# A nanobody against a Bacillota phosphoribosyltransferase domain

The starting design was a 122-residue nanobody that met its target, a phosphoribosyltransferase domain-containing protein from Bacillota, with all three CDRs and a little framework. The structures, and the binding verdicts drawn from them, were computed rather than measured.

Target sequence: MAKRFYELTVAGCARTLPIINLNDTLAIAGFVMLGDVELCEKCAHELAKKIPADTEIIMTAETKGIPLAAELARQIGMPYYITARKSVKAYMEDPIWVEDESITTMGKQRLYLMNTDIERIKGRRVLLLDDVISTGGSMTALRNLAAKAGGHVIGQAAVLAEGDAVRREDIIFLAELPLFAAE

Starting nanobody: EVQLVESGGGLVQPGGSLRLSCAASGFTIGIAVMGWFRQAPGQEREFVALIITSSGSTDYEDSAKGRFTISRDNAKNTVYLQMNSLKPEDTGVYFCAASVFLDNYDSAKEYWGQGTQVTVSS

Modelled complex:
């Protein structure tokens, strides 16, 4: 079995991504920002040019979007950003939640916010952020959660759009990522 | 609710042709890798063909190459399998499948149709 690779350039960074079979038909190029300081910095820099100027708070979900959200917040001078959690943690008081419909048929899971997150979102213009958008299901859960916390979602951004997501006019992205056939 | 509904199966003589259809509802096929699988009596389900509906790129198992053609009509939300030069070993239940990437969980969600019988017999 020969290993497959996809060559990606985004934000002036060239990366070689492994193509990984997820099942008998579907493969993806493994895009990982975790631990990649240069990629995270340069992608955040390019996103900062494209996101709505009146953005007041950035919101992402754990885990892959966190480094990007932190770096973007740092670059645009925000002292906080919001991370929706996939489980209730011992330190959370009175969390709110929504169903993440993209996984509910598999017995998974809710997205949660704690009180301090809700206070930072309420009444504010929210940018939703992720590393990759493909189906948009995860962004729908984030949008619903932000709205439940009293926020006003003004934009959706990612580094990459995957598959048919590249045709959406309601998302901001830096580059395209194709879907692949499993081998 | 997601549904895949196959049609077009039947009984055919060796060397004959059939055209299978898979009508999808509850999602847009443009976000999926769509495929056909078959299961002969007493055998495991095996891959036949796939199409990446966004790009139109296809792949086939070796015995199907040159005989079978997978295609899609995104406007009708439908995938087709044109099967020519059919052989007795092509006999089996043909299943339509969809694989959708769940980006927030780095996993695939699979959907399967009920299957349509194809019998190649002299």
């Amino acid at each position: 079995m020969a290993k497959r690779f996809y060559e990606l350039t985004v934000a002036g960074c060239a990366r070689t991504l492994p193509i990984i079979n997820l099942n008998d038909t579907l493969a993806i190029a493994g895009f990982v920002m975790l631990g990649d300081v240069e990629l995270c910095e340069k992608c955040a820099h390019e996103l900062a040019k494209k996101i709505p100027a009146d953005t007041e708070i950035i919101m992402t979900a754990e885990t892959k979007g966190i480094p990007l959200a932190a770096e973007l917040a740092r670059q645009i001078g925000m002292p906080y950003y919001i991370t929706a959690r996939k489980s209730v943690k011992a330190y959370m008081e009175d969390p709110i939640w929504v169903e993440d419909e993209s996984i509910t048929t598999m017995g998974k899971q809710r997205l949660y916010l704690m009180n301090t997150d809700i206070e930072r979102i309420k009444g504010r213009r929210v940018l939703l952020l992720d590393d990759v958008i493909s189906t948009g299901g995860s962004m729908t859960a984030l949008r619903n959660l932000a709205a439940k916390a009293g926020g006003h979602v003004i934009g959706q951004a990612a580094v990459l759009a995957e598959g048919d997501a590249v045709r959406r006019e309601d998302i901001i992205f830096l580059a395209e990522l194709p879907l692949f056939a499993a081998e | 609710e997601v549904q895949l509904v196959e049609s077009g199966g039947g009984l055919v003589q060796p060397g004959g042709s059939l055209r299978l259809s898979c009508a999808a509802s509850g999602f847009t096929i443009g976000i999926a890798v769509m495929g056909w699988f078959r299961q002969a009596p007493g055998q495991e389900r095996e891959f036949v063909a796939l199409i990446i509906t966004s790009s139109g790129s296809t792949d086939y198992e070796d015995s199907a190459k040159g005989r079978f053609t997978i295609s899609r009509d995104n406007a009708k939300n439908t995938v087709y399998l044109q099967m020519n030069s059919l052989k007795p070993e092509d006999t089996g239940v043909y299943f339509c499948a969809a694989s959708v990437f769940l980006d927030n969980y780095d996993s695939a969600k699979e959907y399967w149709g009920q299957g349509t019988q194809v019998t190649v017999s002299s």

Numbering runs sequentially along each chain, without an antibody scheme. Binder V33, F37, L50, S99 and E110 gathered around the target's L22 to L26 loop, while binder I52 lay against target L179 to A181. From CDR3, F101 rested on target L22, I28 and E162, and D106 formed a salt bridge with target K64.

Every edit below was made in the binder, on the best variant up to that point, called the working design.

## CDR1 and the middle of CDR3

The first design combined V to A at position 33 with L to K at position 102. The valine had touched target T25 and L26, and the leucine target M106. Predicted affinity fell, and no reliable pose emerged. Either edit could have weakened a nonpolar contact.

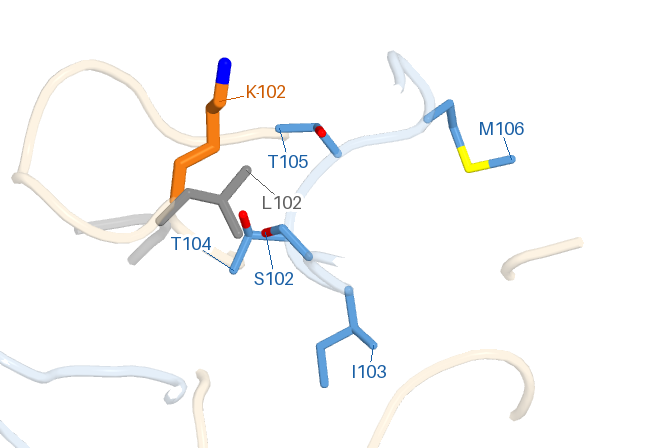
L to K at position 102 beside target S102 to M106, with the old side chain gray, the new one orange and target residues blue. Here and below, any dashes link polar atoms that lie close in one sampled model; only those that persist from model to model count as bonds in the text.

Next came G to S at position 30, where the glycine had only grazed target D164. This was a poorer predicted binder, with an uncertain placement. Glycine permits backbone angles that serine disfavors, which may have mattered in CDR1.

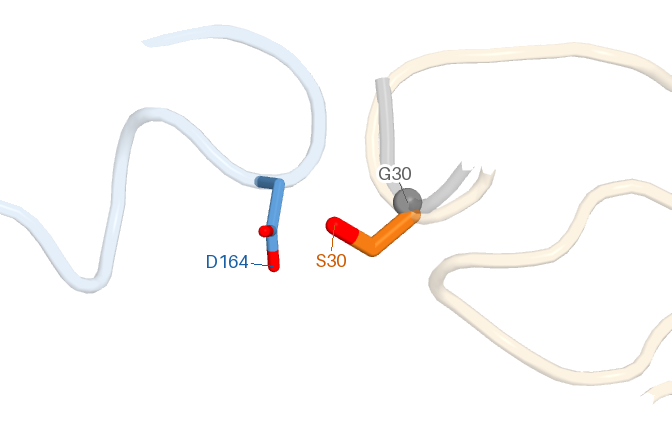
G to S at position 30 near target D164, overlaid on the earlier pose.

Another design paired V to A at position 33 with S to D at position 107. The valine had rested on target T25 and L26, while the serine had brushed target L22 and M106. The calculation disfavored the pair and gave no dependable pose. A second loss involving A33 suggested that alanine was too small, although it was never tested alone.

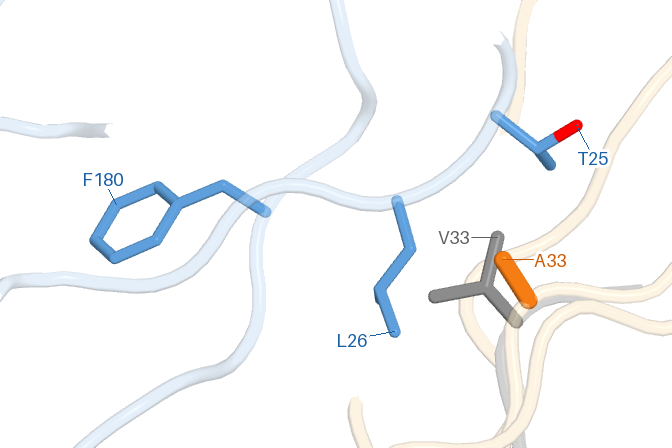
V to A at position 33, with target T25, L26 and F180.

G to D at position 30 was tried with D to E at position 103. The glycine had sat at the edge of target D164, and the aspartate had hydrogen-bonded to target S138 and the S134 backbone. Predicted affinity decreased, leaving no trustworthy contacts to inspect. Repulsion from D164, the loss of glycine's flexibility or an overlong acid at 103 could each have contributed.

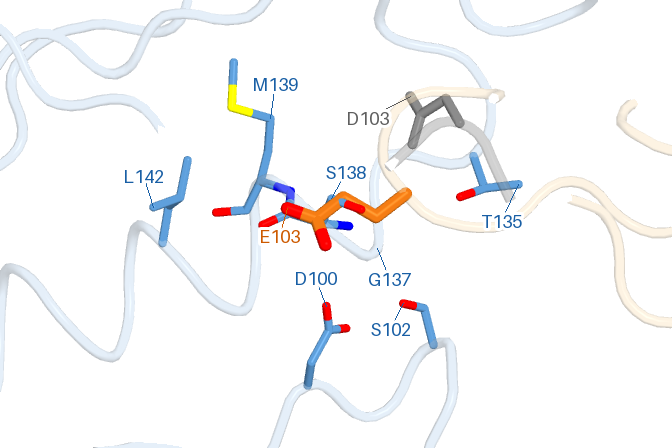
D to E at position 103 near target D100, S102 and S138, overlaid on the earlier pose.

I to H at position 31 replaced a side chain that had leaned on target T135. The edit was predicted to impair binding, and the complex could not be modelled with confidence. A flat, polar ring may have fitted less well than a branched hydrocarbon. The starting sequence remained the working design.

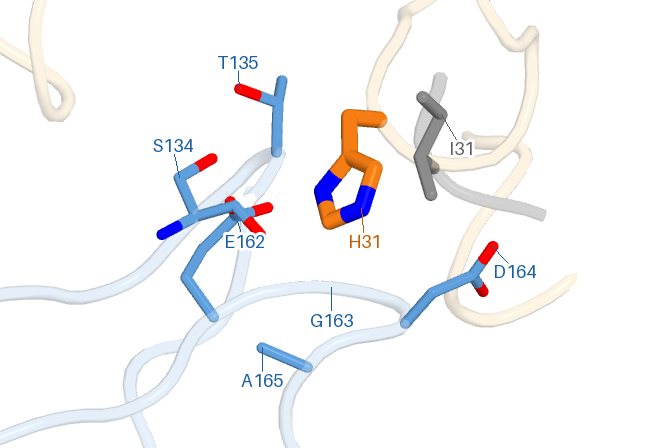
I to H at position 31, with target S134, T135 and E162 to A165.

## CDR3 and the edge of CDR2

Y to R at position 105 came together with E to I at position 110. The tyrosine had lain against target I103, and the glutamate had hydrogen-bonded to target N23. Predicted affinity rose sharply, and this became the working design.

In a shifted pose, binder R105 lay along target I28 and V132, hydrogen-bonded to the backbone of target A29 and formed a salt bridge with target E162. Binder I110 touched target N23 and D24, and binder F101 gained target L26 and T135, while CDR3 gave up some packing against target M106, S134 and S138. Arginine plausibly suited its site by offering a nonpolar stem to the hydrophobic residues and a charged tip to the acid, though this design did not separate the two edits.

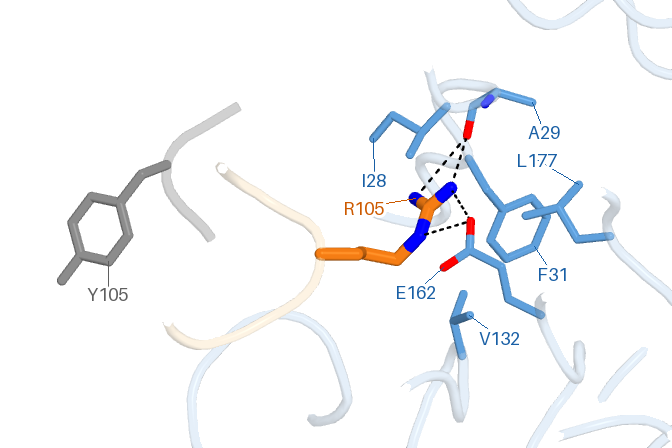
Y to R at position 105 among target I28, A29, V132 and E162, with the old binder overlaid on the new pose.

On that background, A to Y at position 108 changed a residue in contact with target L22. The result was a far poorer predicted binder with no convincing pose. There was probably too little room for a ring where a methyl group had fitted.

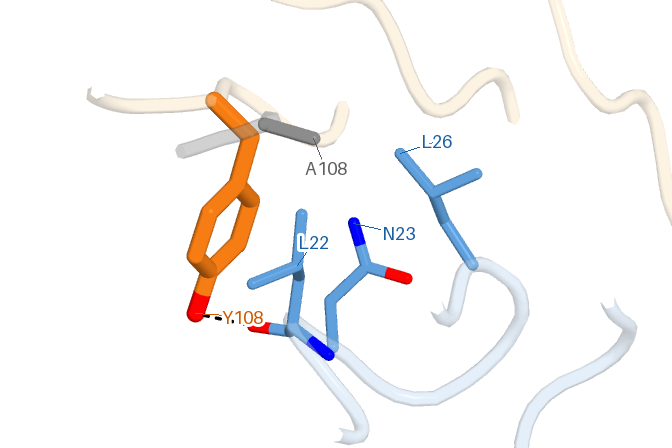
A to Y at position 108, with target L22, N23 and L26.

S to D at position 54 was combined with S to G at position 107. Binder S54 had touched target G163 and made a backbone hydrogen bond to target R167, whereas S107 had only skimmed target L22. The pair was strongly disfavored by the calculation, and its binding mode was unresolved. Aspartate may have been repelled by nearby target D164, or glycine may have loosened CDR3.

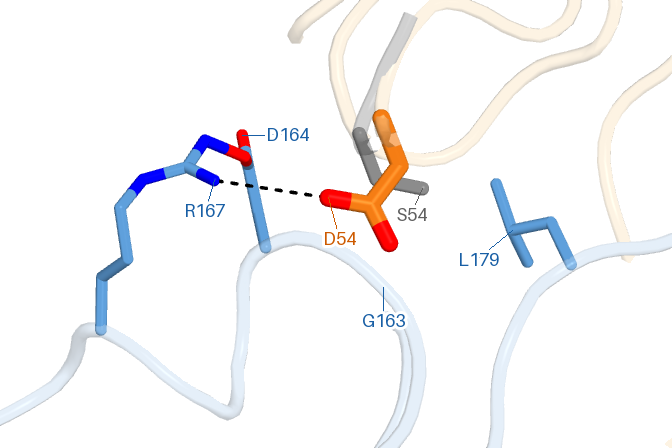
S to D at position 54, with target G163, D164, R167 and L179.

## The CDR1 rim and the central contacts

G to Y at position 26 altered a residue that had scarcely reached target I103. Predicted affinity increased, and the edit was carried into the working design. The tyrosine itself made no consistent target contact. Elsewhere, binder A32, L50 and S54 gained contacts with target L26, T25 and D164 respectively, and binder I31 lost target T135 and D164. An indirect effect on CDR1 shape was possible, but the contacts gave no clear explanation.

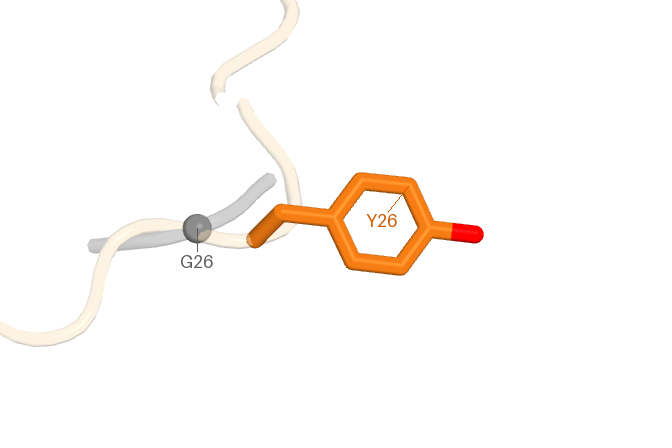
G to Y at position 26, with the old binder overlaid on the new pose and no target residue near enough to draw.

The next design carried V to D at position 33 and D to T at position 103. The valine still sat against target T25 and L26, but the aspartate by now only brushed target S102 and I103. Predicted affinity fell steeply, with no reliable pose. Placing a charge against L26 seemed the likelier cause, although the threonine could not be excluded.

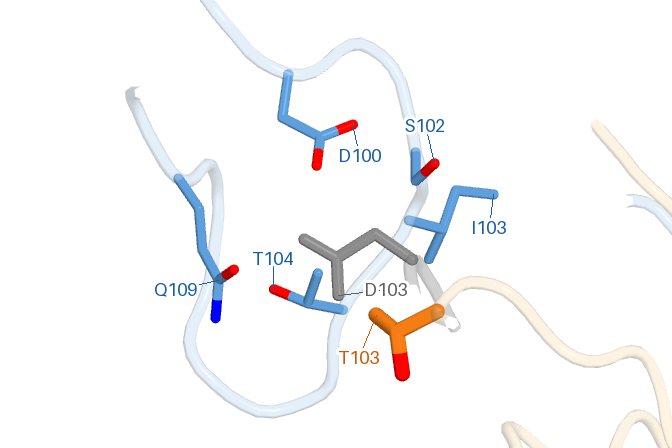
D to T at position 103 near target D100, S102 and I103, overlaid on the earlier pose.

V to I at position 33 then changed that same contact with target T25 and L26 on its own. Predicted affinity was essentially unchanged, so the working design kept valine. Isoleucine preserved both contacts and also reached target A181, suggesting that the site had room for another carbon but gained little from it.

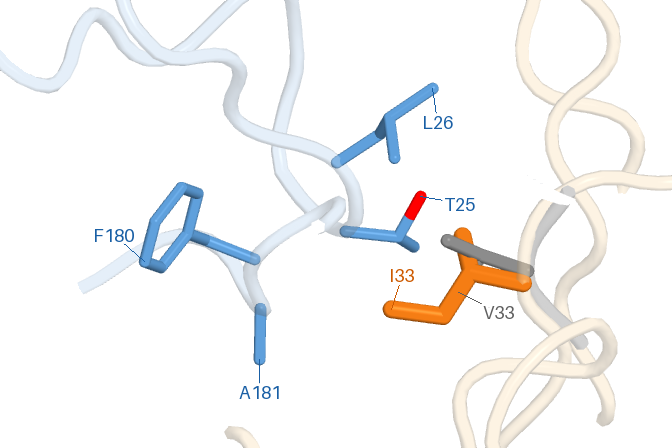
V to I at position 33, with target T25, L26, F180 and A181.

S to D at position 99 went in alongside F to Y at position 101. The serine had hydrogen-bonded to target N23 and T25, and the phenylalanine had nestled among target L22, L26, I28, T135 and L179. These edits were predicted to impair binding severely, and no credible complex resulted. Aspartate lacks serine's hydroxyl donor, and tyrosine would have brought a polar group into a largely nonpolar pocket, so either could have been responsible.

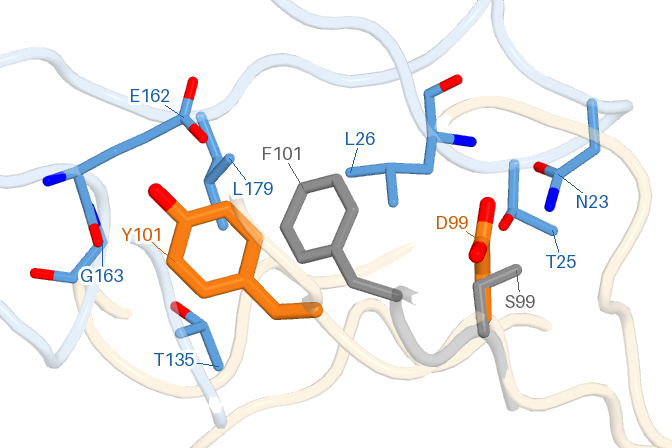
S to D at position 99 and F to Y at position 101 near target N23, T25, L26, T135 and L179, overlaid on the earlier pose.

In CDR2, L to M at position 50 accompanied S to T at position 54. The leucine had touched target T25 and A181, and the serine had lain against target G163 and D164 while keeping its backbone bond to target R167. This was a much poorer predicted binder, whose placement stayed uncertain. Both edits were conservative, so exact shape may have mattered at one or both positions.

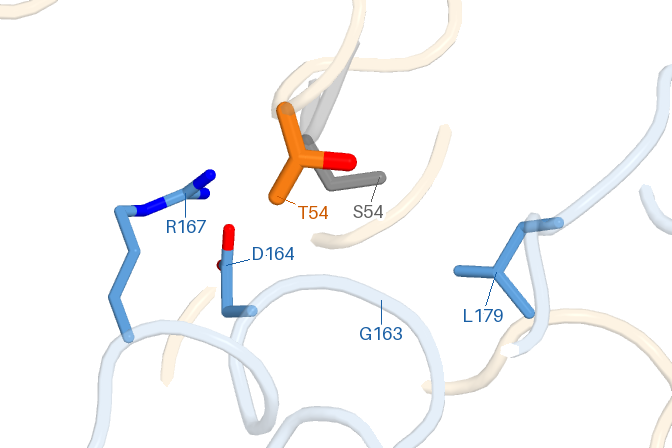
S to T at position 54 near target G163, D164 and R167, overlaid on the earlier pose.

## Around target N23 to T25

I to D at position 29 was paired with I to E at position 110. Binder I29 had made no lasting target contact, while I110 had rested on target N23, D24 and T25. The calculation favored this pair, which became the working design.

The restored E110 kept that packing and hydrogen-bonded to the backbones of target D24 and T25 and to the T25 side chain. Those bonds may have outweighed the nearby negative charge of D24. Binder D29 just grazed target G136, binder V100 gained target I103, and binder A108 lost target L22. Replacing a possibly exposed isoleucine at 29 could also have helped, so neither edit earned sole credit.

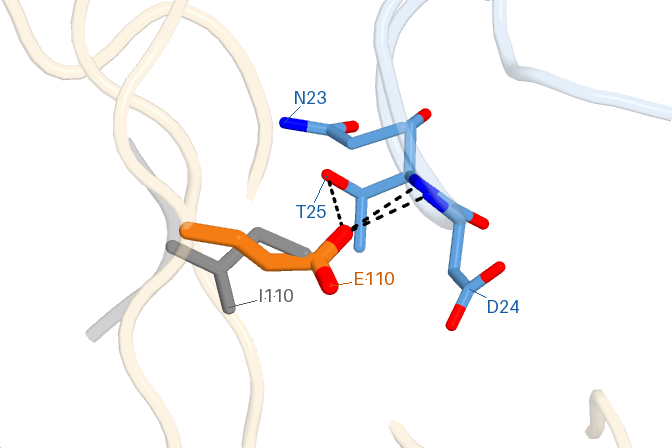
I to E at position 110, with target N23, D24 and T25.

S to T at position 107 was tried with E to D at position 110. The serine had lightly touched target L22, and the glutamate had held the hydrogen bonds to target D24 and T25. Predicted affinity decreased. Binder T107 had no stable target contact, and D110 touched and hydrogen-bonded to target N23 alone. Aspartate was probably too short to reach glutamate's partners, though the threonine may have contributed.

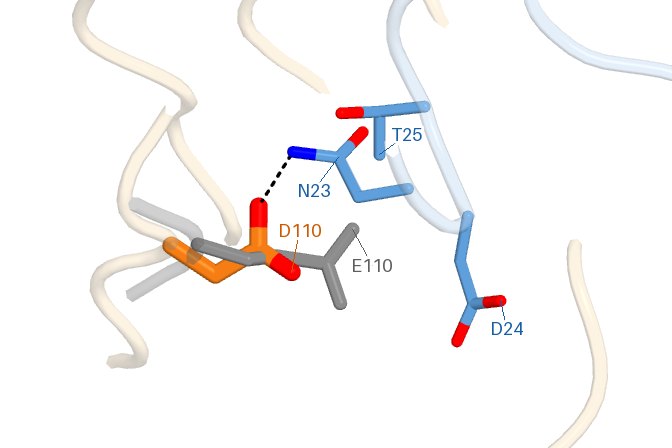
E to D at position 110, with target N23, D24 and T25.

## The interface as a whole

The best design overall was a far better predicted binder than the start and had a confidently modelled interface. It differed by G to Y at position 26, I to D at position 29 and Y to R at position 105.

Its sequence: EVQLVESGGGLVQPGGSLRLSCAASYFTDGIAVMGWFRQAPGQEREFVALIITSSGSTDYEDSAKGRFTISRDNAKNTVYLQMNSLKPEDTGVYFCAASVFLDNRDSAKEYWGQGTQVTVSS

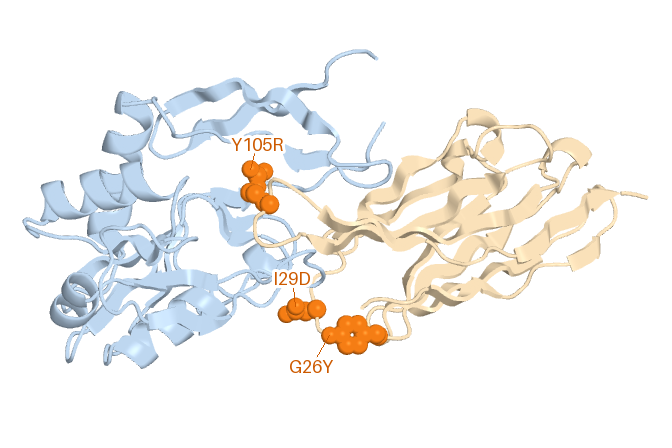
The whole final complex, with the target pale blue, the binder pale orange and side chains that differ from the start as orange spheres.

The predictions favored a binder that held the target's L22 to L26 loop while reaching target E162 with an arginine at 105. Around that loop, the preferred designs had valine or isoleucine at 33, a small hydrogen-bonding serine at 99, phenylalanine in the nonpolar pocket at 101 and a long acidic side chain at 110. They also kept L50, I52 and S54 in CDR2, and D106 opposite target K64. At the rim they carried Y26 and D29, whose roles stayed unclear.

The clearest things to avoid, each disfavored as a single edit, were a bulky ring at 108, serine in place of G30 and histidine in place of I31. Paired edits argued more tentatively against alanine at 33, acids at 33, 54 or 99, a hydroxyl on the ring at 101, reshaping positions 50 and 54, and a shorter acid at 110.